Designing a minibinder against a baseplate J/gp47 family protein

This site poses a mixed chemical problem: an exposed strand offers backbone hydrogen bonds, hydrophobic side chains lie beside it, and the surrounding loops carry acidic groups. The target is a baseplate J/gp47 family protein from Lachnospiraceae, possibly a single domain of it. All structures and outcomes here are computed rather than measured.

Target sequence: MTVGGTVHVVITDSDDYGEASSTLVQYVQQTLDPEETAGEGYGLAPIGHVVSVASASPVSIEVKTTVTFEEGHNWSNTKAAIAEAVDAYFLELRKNWSETSQTIVRVSQIENRILGVDGVVDVTGTKLNGTASNMTLTEFCIPKLGGVSA

Starting binder: DVKEEFIKLADKALSSEDSNPVFKRKSEDGIELTVSIRRTEDGYLIVSLELSSEGIGRPRPVIIDASDDADIEALRAVLRFMIEEFFKEIEEAN

This is the structural model for those sequences.
Amino acid sequence: MTVGGTVHVVITDSDDYGEASSTLVQYVQQTLDPEETAGEGYGLAPIGHVVSVASASPVSIEVKTTVTFEEGHNWSNTKAAIAEAVDAYFLELRKNWSETSQTIVRVSQIENRILGVDGVVDVTGTKLNGTASNMTLTEFCIPKLGGVSA
Amino acid sequence: DVKEEFIKLADKALSSEDSNPVFKRKSEDGIELTVSIRRTEDGYLIVSLELSSEGIGRPRPVIIDASDDADIEALRAVLRFMIEEFFKEIEEAN
Repeated sequence: MTVGGTVHVVITDSDDYGEASSTLVQYVQQTLDPEETAGEGYGLAPIGHVVSVASASPVSIEVKTTVTFEEGHNWSNTKAAIAEAVDAYFLELRKNWSETSQTIVRVSQIENRILGVDGVVDVTGTKLNGTASNMTLTEFCIPKLGGVSA
Repeated sequence: DVKEEFIKLADKALSSEDSNPVFKRKSEDGIELTVSIRRTEDGYLIVSLELSSEGIGRPRPVIIDASDDADIEALRAVLRFMIEEFFKEIEEAN
């Protein structure tokens, strides 16, 4: 009796909360509502209900920043630790993706994480994909670290 | 059992009259379920399912974007499937 509608399911990978593989997306899609017979009840979704499945969409973010180092430290020997700190921030954002109205990648948070790295004295001039401002993502997008550079 | 309790909790969340309900349950074995629901300004229903286990498996968050006509039956099927798949993964790891 109930006239069904459409449900769009967006998933992430359970290991890193990142982009779900096409294999995982296809498995979930075919189990819930096979695309060939959408809405016909051939999957777990009841007849009259259409379910589409997709991965969250990664937005690759290039972080460019100016770092002042202690003696004995330079970009070459510290870059890996800096990238790890920034990547951890992006992971935190992906973990909370489903609990917020929109994800905001914040310059101040990135700079704070870089300041916590051994050998870093100061951080200035941080840009996200060329822009010196916070980046707001849509609800179905997740941040991915593309790289960190001077 | 714990799986059926989690399925019932998800059903309760879908039936909730609260505008943005958040339902959480942790089993004696340390398996945790969180179901949260919110509505966007555009009239979509966003349903979040998070399942985790201490030392076993990882959370598998799901965001469901439903049309203006909330499709509770399809949402129920999706949430049940996700809960059942998570428990299958736990059983296979043991």

The 94-residue starting binder, the first lead, pairs its fourth strand with target His8 and Val10 and rests its second helix against target Val9, Leu32 and His49. Every edit is to the binder, and each mutant is built on and compared with the current lead.

What does p.Pro61Asp do in the fourth strand?

Result: Predicted binding is essentially unchanged, and the edit is not kept. Proline grazes target Val10, Ile11, Thr12, Tyr17 and Ser98, while aspartate only brushes Val10 and Ile11. Nearby contacts are both gained and lost.

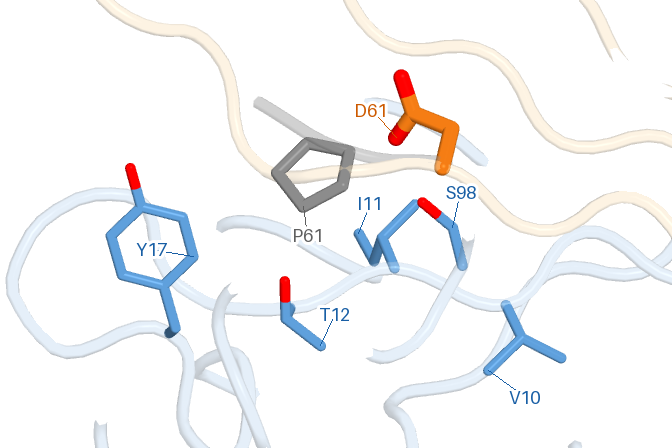
Edit p.Pro61Asp near target Val10, Ile11 and Tyr17, with the old side chain gray, the new one orange and target residues blue. In every panel, a dashed line is a polar contact in that particular model; the text follows the consensus of the predictions, so the two can differ.

How does p.Arg38Asn fare in the second strand?

Result: It is predicted to impair binding. Arginine hydrogen-bonds to the backbone of target Thr100, lies against Ser101 and forms a salt bridge with Glu139. Asparagine makes no lasting contact, probably because it is shorter and uncharged.

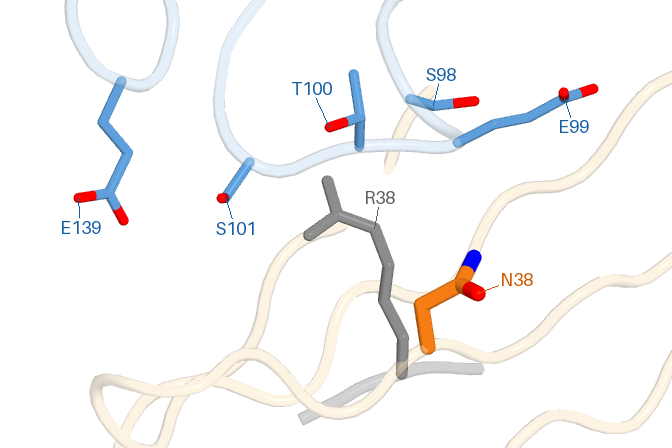
Edit p.Arg38Asn near target Thr100, Ser101 and Glu139.

What follows from p.Asp71Ala in a loop together with p.Met82Leu in the second helix?

Result: This mutant is a poorer predicted binder. Binder Asp71 hydrogen-bonds to target Gly5 and His49, which an alanine side chain cannot do, and binder Met82 skims target Val9, Ile11 and Val28. The mutant cannot be placed reliably, so its contacts are unknown.

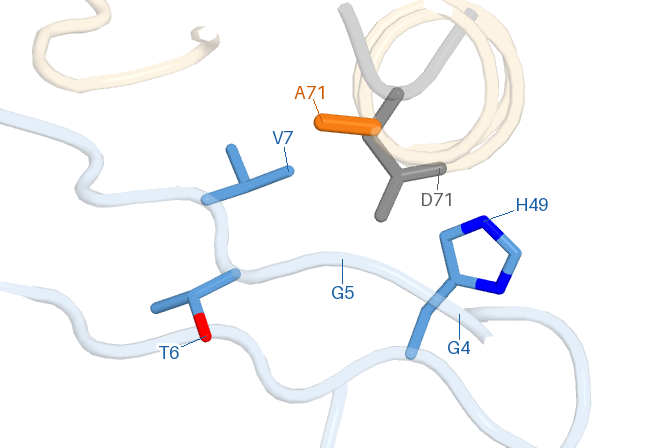
Edit p.Asp71Ala near target Gly5, Val7 and His49.

What about p.Met82Leu alone?

Result: It is expected to reduce affinity. Methionine's light contact with target Val9, Ile11 and Val28 disappears, perhaps because branched leucine has less reach. This edit could account for the previous outcome, leaving the effect of p.Asp71Ala unresolved.

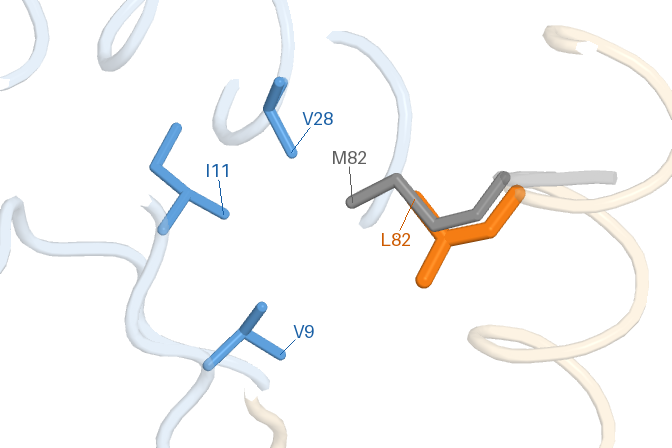
Edit p.Met82Leu near target Val9, Ile11 and Val28.

How does the second helix take p.Glu73His with p.Val78Phe?

Result: The pair is predicted to destabilize the complex greatly. In the current lead, binder Glu73 meets target His49, and binder Val78 sits against target Val9 and Leu32. Phenylalanine may be too bulky there, but the edits are not separated and the mutant's placement is uncertain.

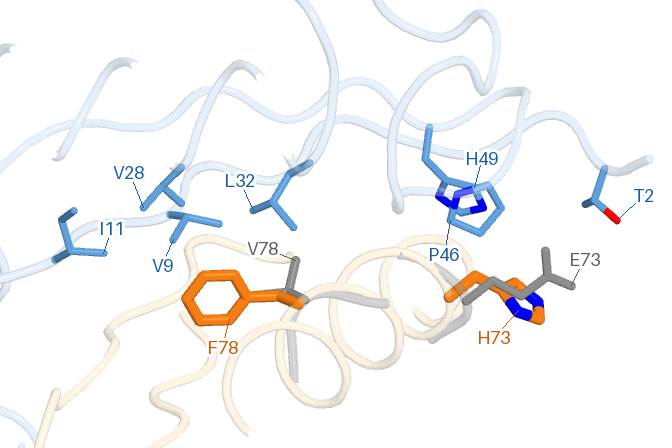
Edits p.Val78Phe and p.Glu73His near target Val9, Leu32 and His49.

What does p.Ala74Met do in the same helix?

Result: It is predicted to impair binding. Alanine fits against target His49, where a longer side chain may lack room, although no dependable model of the mutant complex confirms this.

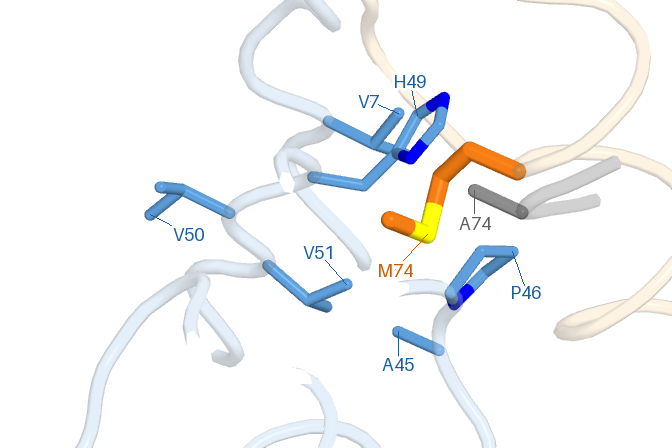
Edit p.Ala74Met near target Pro46 and His49.

What happens with p.Tyr44Arg in the third strand plus p.Glu73Ala in the second helix?

Result: The mutant is a better predicted binder and becomes the current lead. Tyrosine has no stable contact, whereas arginine just reaches target Glu139. Binder position 73 trades packing against target His49 for a light touch on Pro46. Hydrogen bonds also appear from binder Pro59 to target Tyr17 and from binder Ser67 to target Thr6. Both edits make the binder less negative, which may suit this acidic target, but neither can be credited alone.

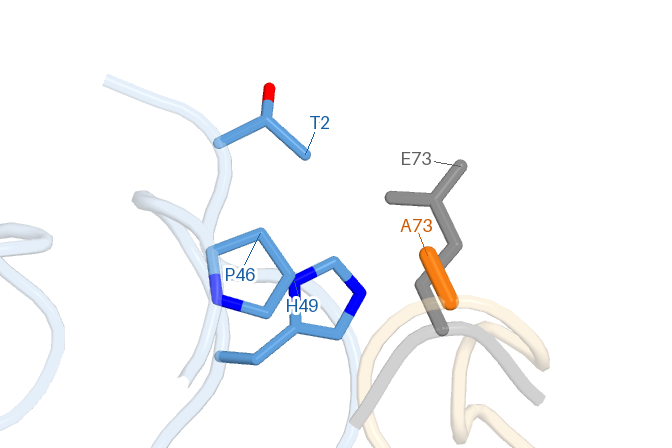
Edit p.Glu73Ala near target Pro46 and His49.

How does p.Ile46Ser fare in the third strand?

Result: It is expected to reduce affinity sharply. Isoleucine only grazes target Glu139, and serine's loss of that contact hardly explains so large an effect. Contacts with target Thr6, Ser14 and Tyr17 also vanish, so isoleucine may support the binder's own sheet.

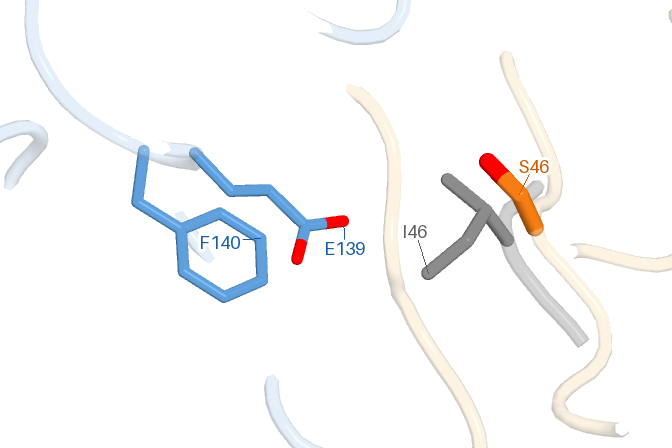
Edit p.Ile46Ser near target Glu139 and Phe140.

What does p.Pro61Asn do in the fourth strand?

Result: It is predicted to improve binding and is carried forward. Proline rests against target Tyr17 and Ser98. Asparagine pairs its backbone with target Thr12, hydrogen-bonds to the backbone of Lys95 and packs against Tyr17 and Trp97. It supplies the backbone NH that proline lacks, but so does aspartate, which makes no difference in the starting binder, so the neutral amide probably matters too.

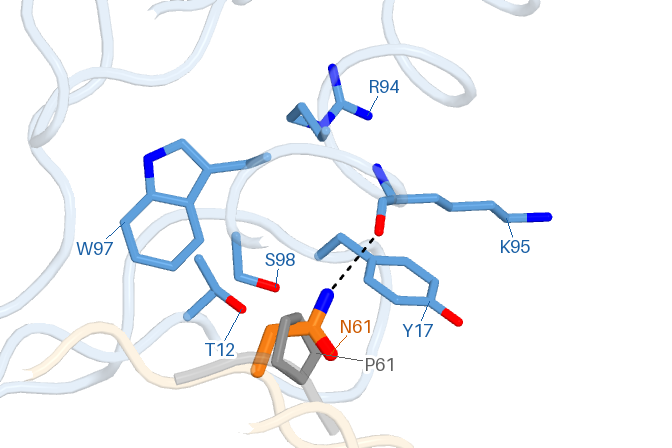
Edit p.Pro61Asn near target Thr12, Tyr17, Lys95 and Trp97.

What about p.Pro59Asn in that strand?

Result: This edit is predicted to stabilize the complex and joins the current lead. Proline simply leans on target Ser14 and Tyr17. Asparagine pairs backbone to backbone with target Ser14 and hydrogen-bonds to Tyr17 and the backbones of Ser14 and Asp15, plausibly extending the strand pairing. Binder Arg38 meanwhile exchanges its salt bridge with target Glu139 for a hydrogen bond to Thr100.

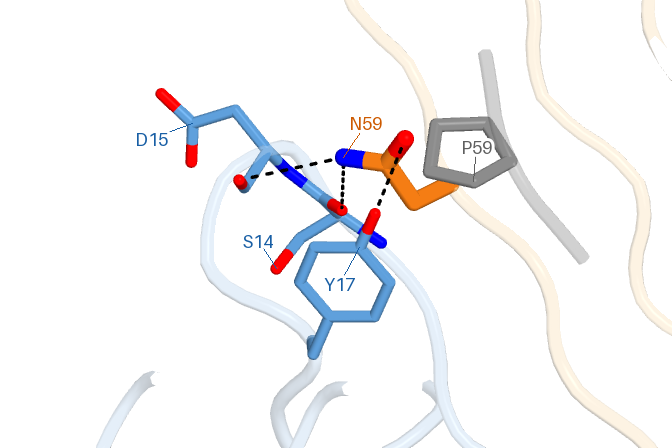
Edit p.Pro59Asn near target Ser14, Asp15 and Tyr17.

What comes of p.Arg60Met, between those asparagines?

Result: The mutant is a far poorer predicted binder. Arginine lies along target Ile11 and Leu24 and forms a salt bridge with Asp13. Methionine holds none of these contacts, suggesting that charge anchors the side chain.

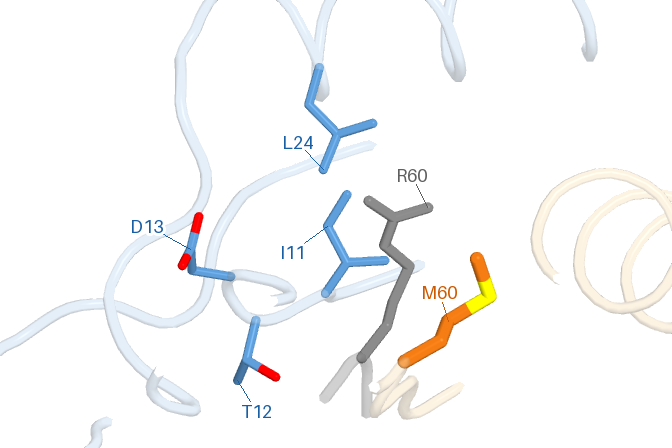
Edit p.Arg60Met near target Ile11, Asp13 and Leu24.

How does p.Asn59Asp fare alongside the loop edit p.Ala70Glu?

Result: Together they are predicted to impair binding severely. Aspartate keeps the backbone pairing with target Ser14 and the Tyr17 contacts, but loses the other bonds to the Ser14 and Asp15 backbones, probably for want of an amide donor. Binder position 70 remains marginal, brushing target Val3 and His49 instead of Gly5, Thr6, Val7 and His49. Added negative charge may hurt, though each edit's share is unknown.

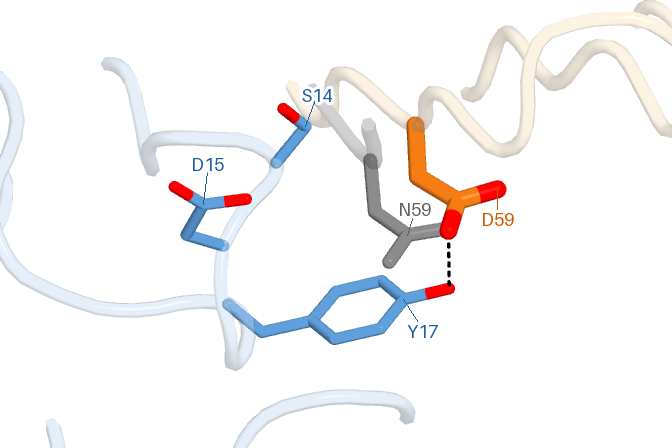
Edit p.Asn59Asp near target Ser14, Asp15 and Tyr17.

What happens when p.Arg60Lys accompanies the loop edit p.Asp69Leu?

Result: The pair is expected to reduce affinity greatly. Lysine keeps the salt bridge to target Asp13 but not arginine's packing against Ile11 and Leu24. Leucine loses aspartate's faint contacts with target Gly4, Gly5 and Thr6. Charge alone may be insufficient at binder position 60, but the loop edit could also be responsible.

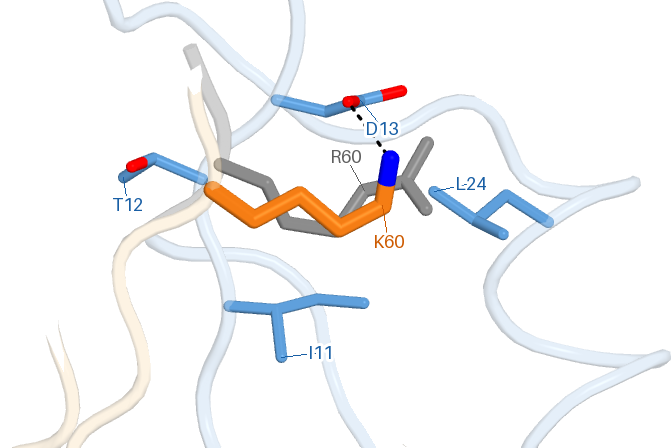
Edit p.Arg60Lys near target Ile11, Asp13 and Leu24.

What does p.Asp65Gln do in the fourth strand?

Result: Predicted affinity stays about level, and the current lead stands. Glutamine removes a negative charge near target Glu139 while retaining backbone pairing with His8 and packing against Phe140. That repulsion apparently costs little.

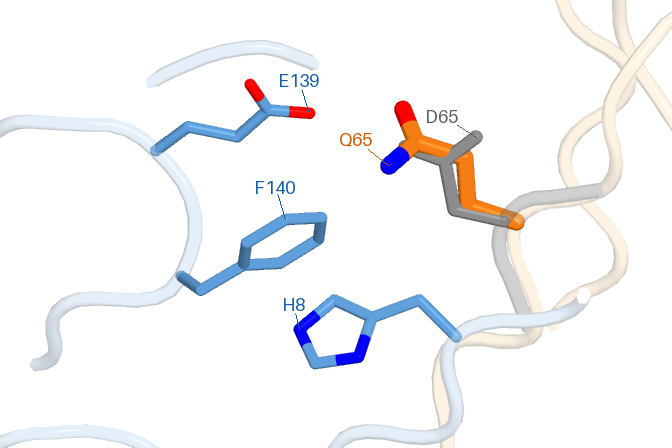
Edit p.Asp65Gln near target His8, Glu139 and Phe140.

How does the same strand take p.Arg60Glu?

Result: The edit is predicted to destabilize the complex strongly. Glutamate loses arginine's contacts with target Ile11, Leu24 and Asp13, the last of which probably repels it. Binder Asn59 also loses its backbone pairing with target Ser14.

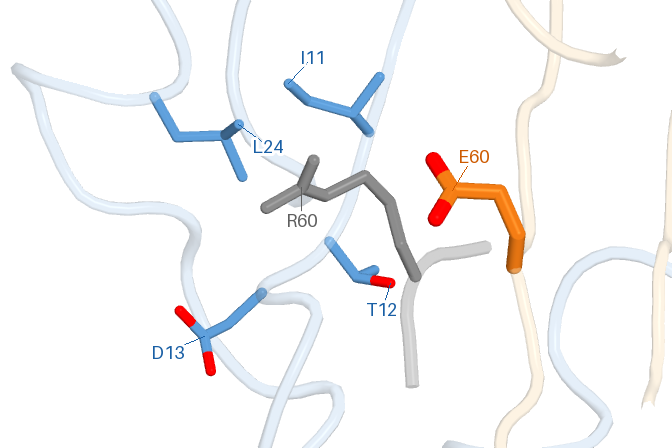
Edit p.Arg60Glu near target Ile11, Asp13 and Leu24.

What about p.Ile64Val, further along that strand?

Result: It leaves predicted binding much the same and is not adopted. Both side chains only skim target Val7 and His8, so the extra carbon seems to contribute little.

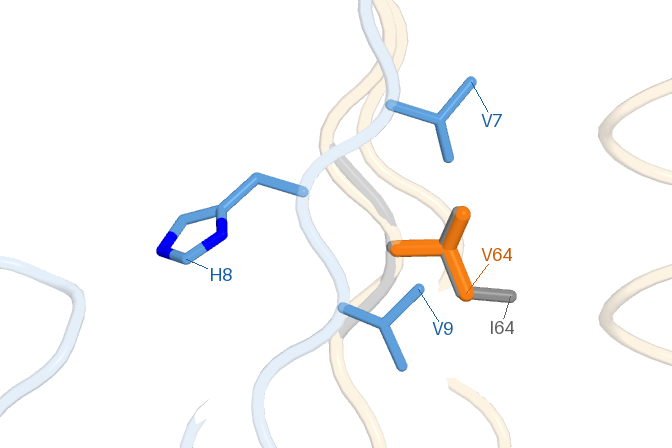
Edit p.Ile64Val near target Val7 and His8.

The best design carries p.Tyr44Arg, p.Pro59Asn, p.Pro61Asn and p.Glu73Ala. It is a far better predicted binder than the start, with a confidently modelled interface.

Final binder: DVKEEFIKLADKALSSEDSNPVFKRKSEDGIELTVSIRRTEDGRLIVSLELSSEGIGRNRNVIIDASDDADIAALRAVLRFMIEEFFKEIEEAN

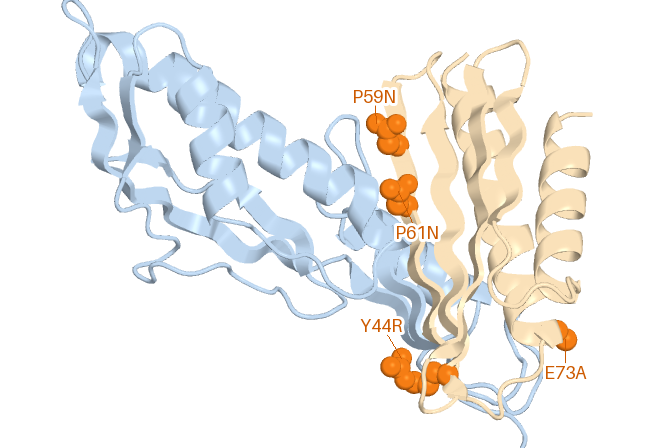
The final complex, with the target pale blue, the binder pale orange and side chains that differ from the start as orange spheres.

What does this target want from a binder?

The predictions favor extended backbone pairing, with binder positions 59, 61, 63, 65 and 67 facing target Ser14, Thr12, Val10, His8 and Thr6. They prefer asparagine to proline at binder positions 59 and 61, and arginine at 60, where it combines a salt bridge with nonpolar packing. Binder positions 64 and 65 tolerate valine and glutamine. In the binder's neighbouring strands, they favor long, positive Arg38 and hydrophobic Ile46.

In the binder's second helix, the favored arrangement has small Ala74 against target His49, with binder Val78, Phe81 and flexible Met82 covering the hydrophobic patch around target Val9, Val28 and Leu32. Binder Arg44 and Ala73 are favored as a pair. The predictions argue against replacing binder Arg60, shortening positions 38, 46 or 82, or enlarging 74, and, less certainly, against bulk at 78 or added acids at 59 and 70.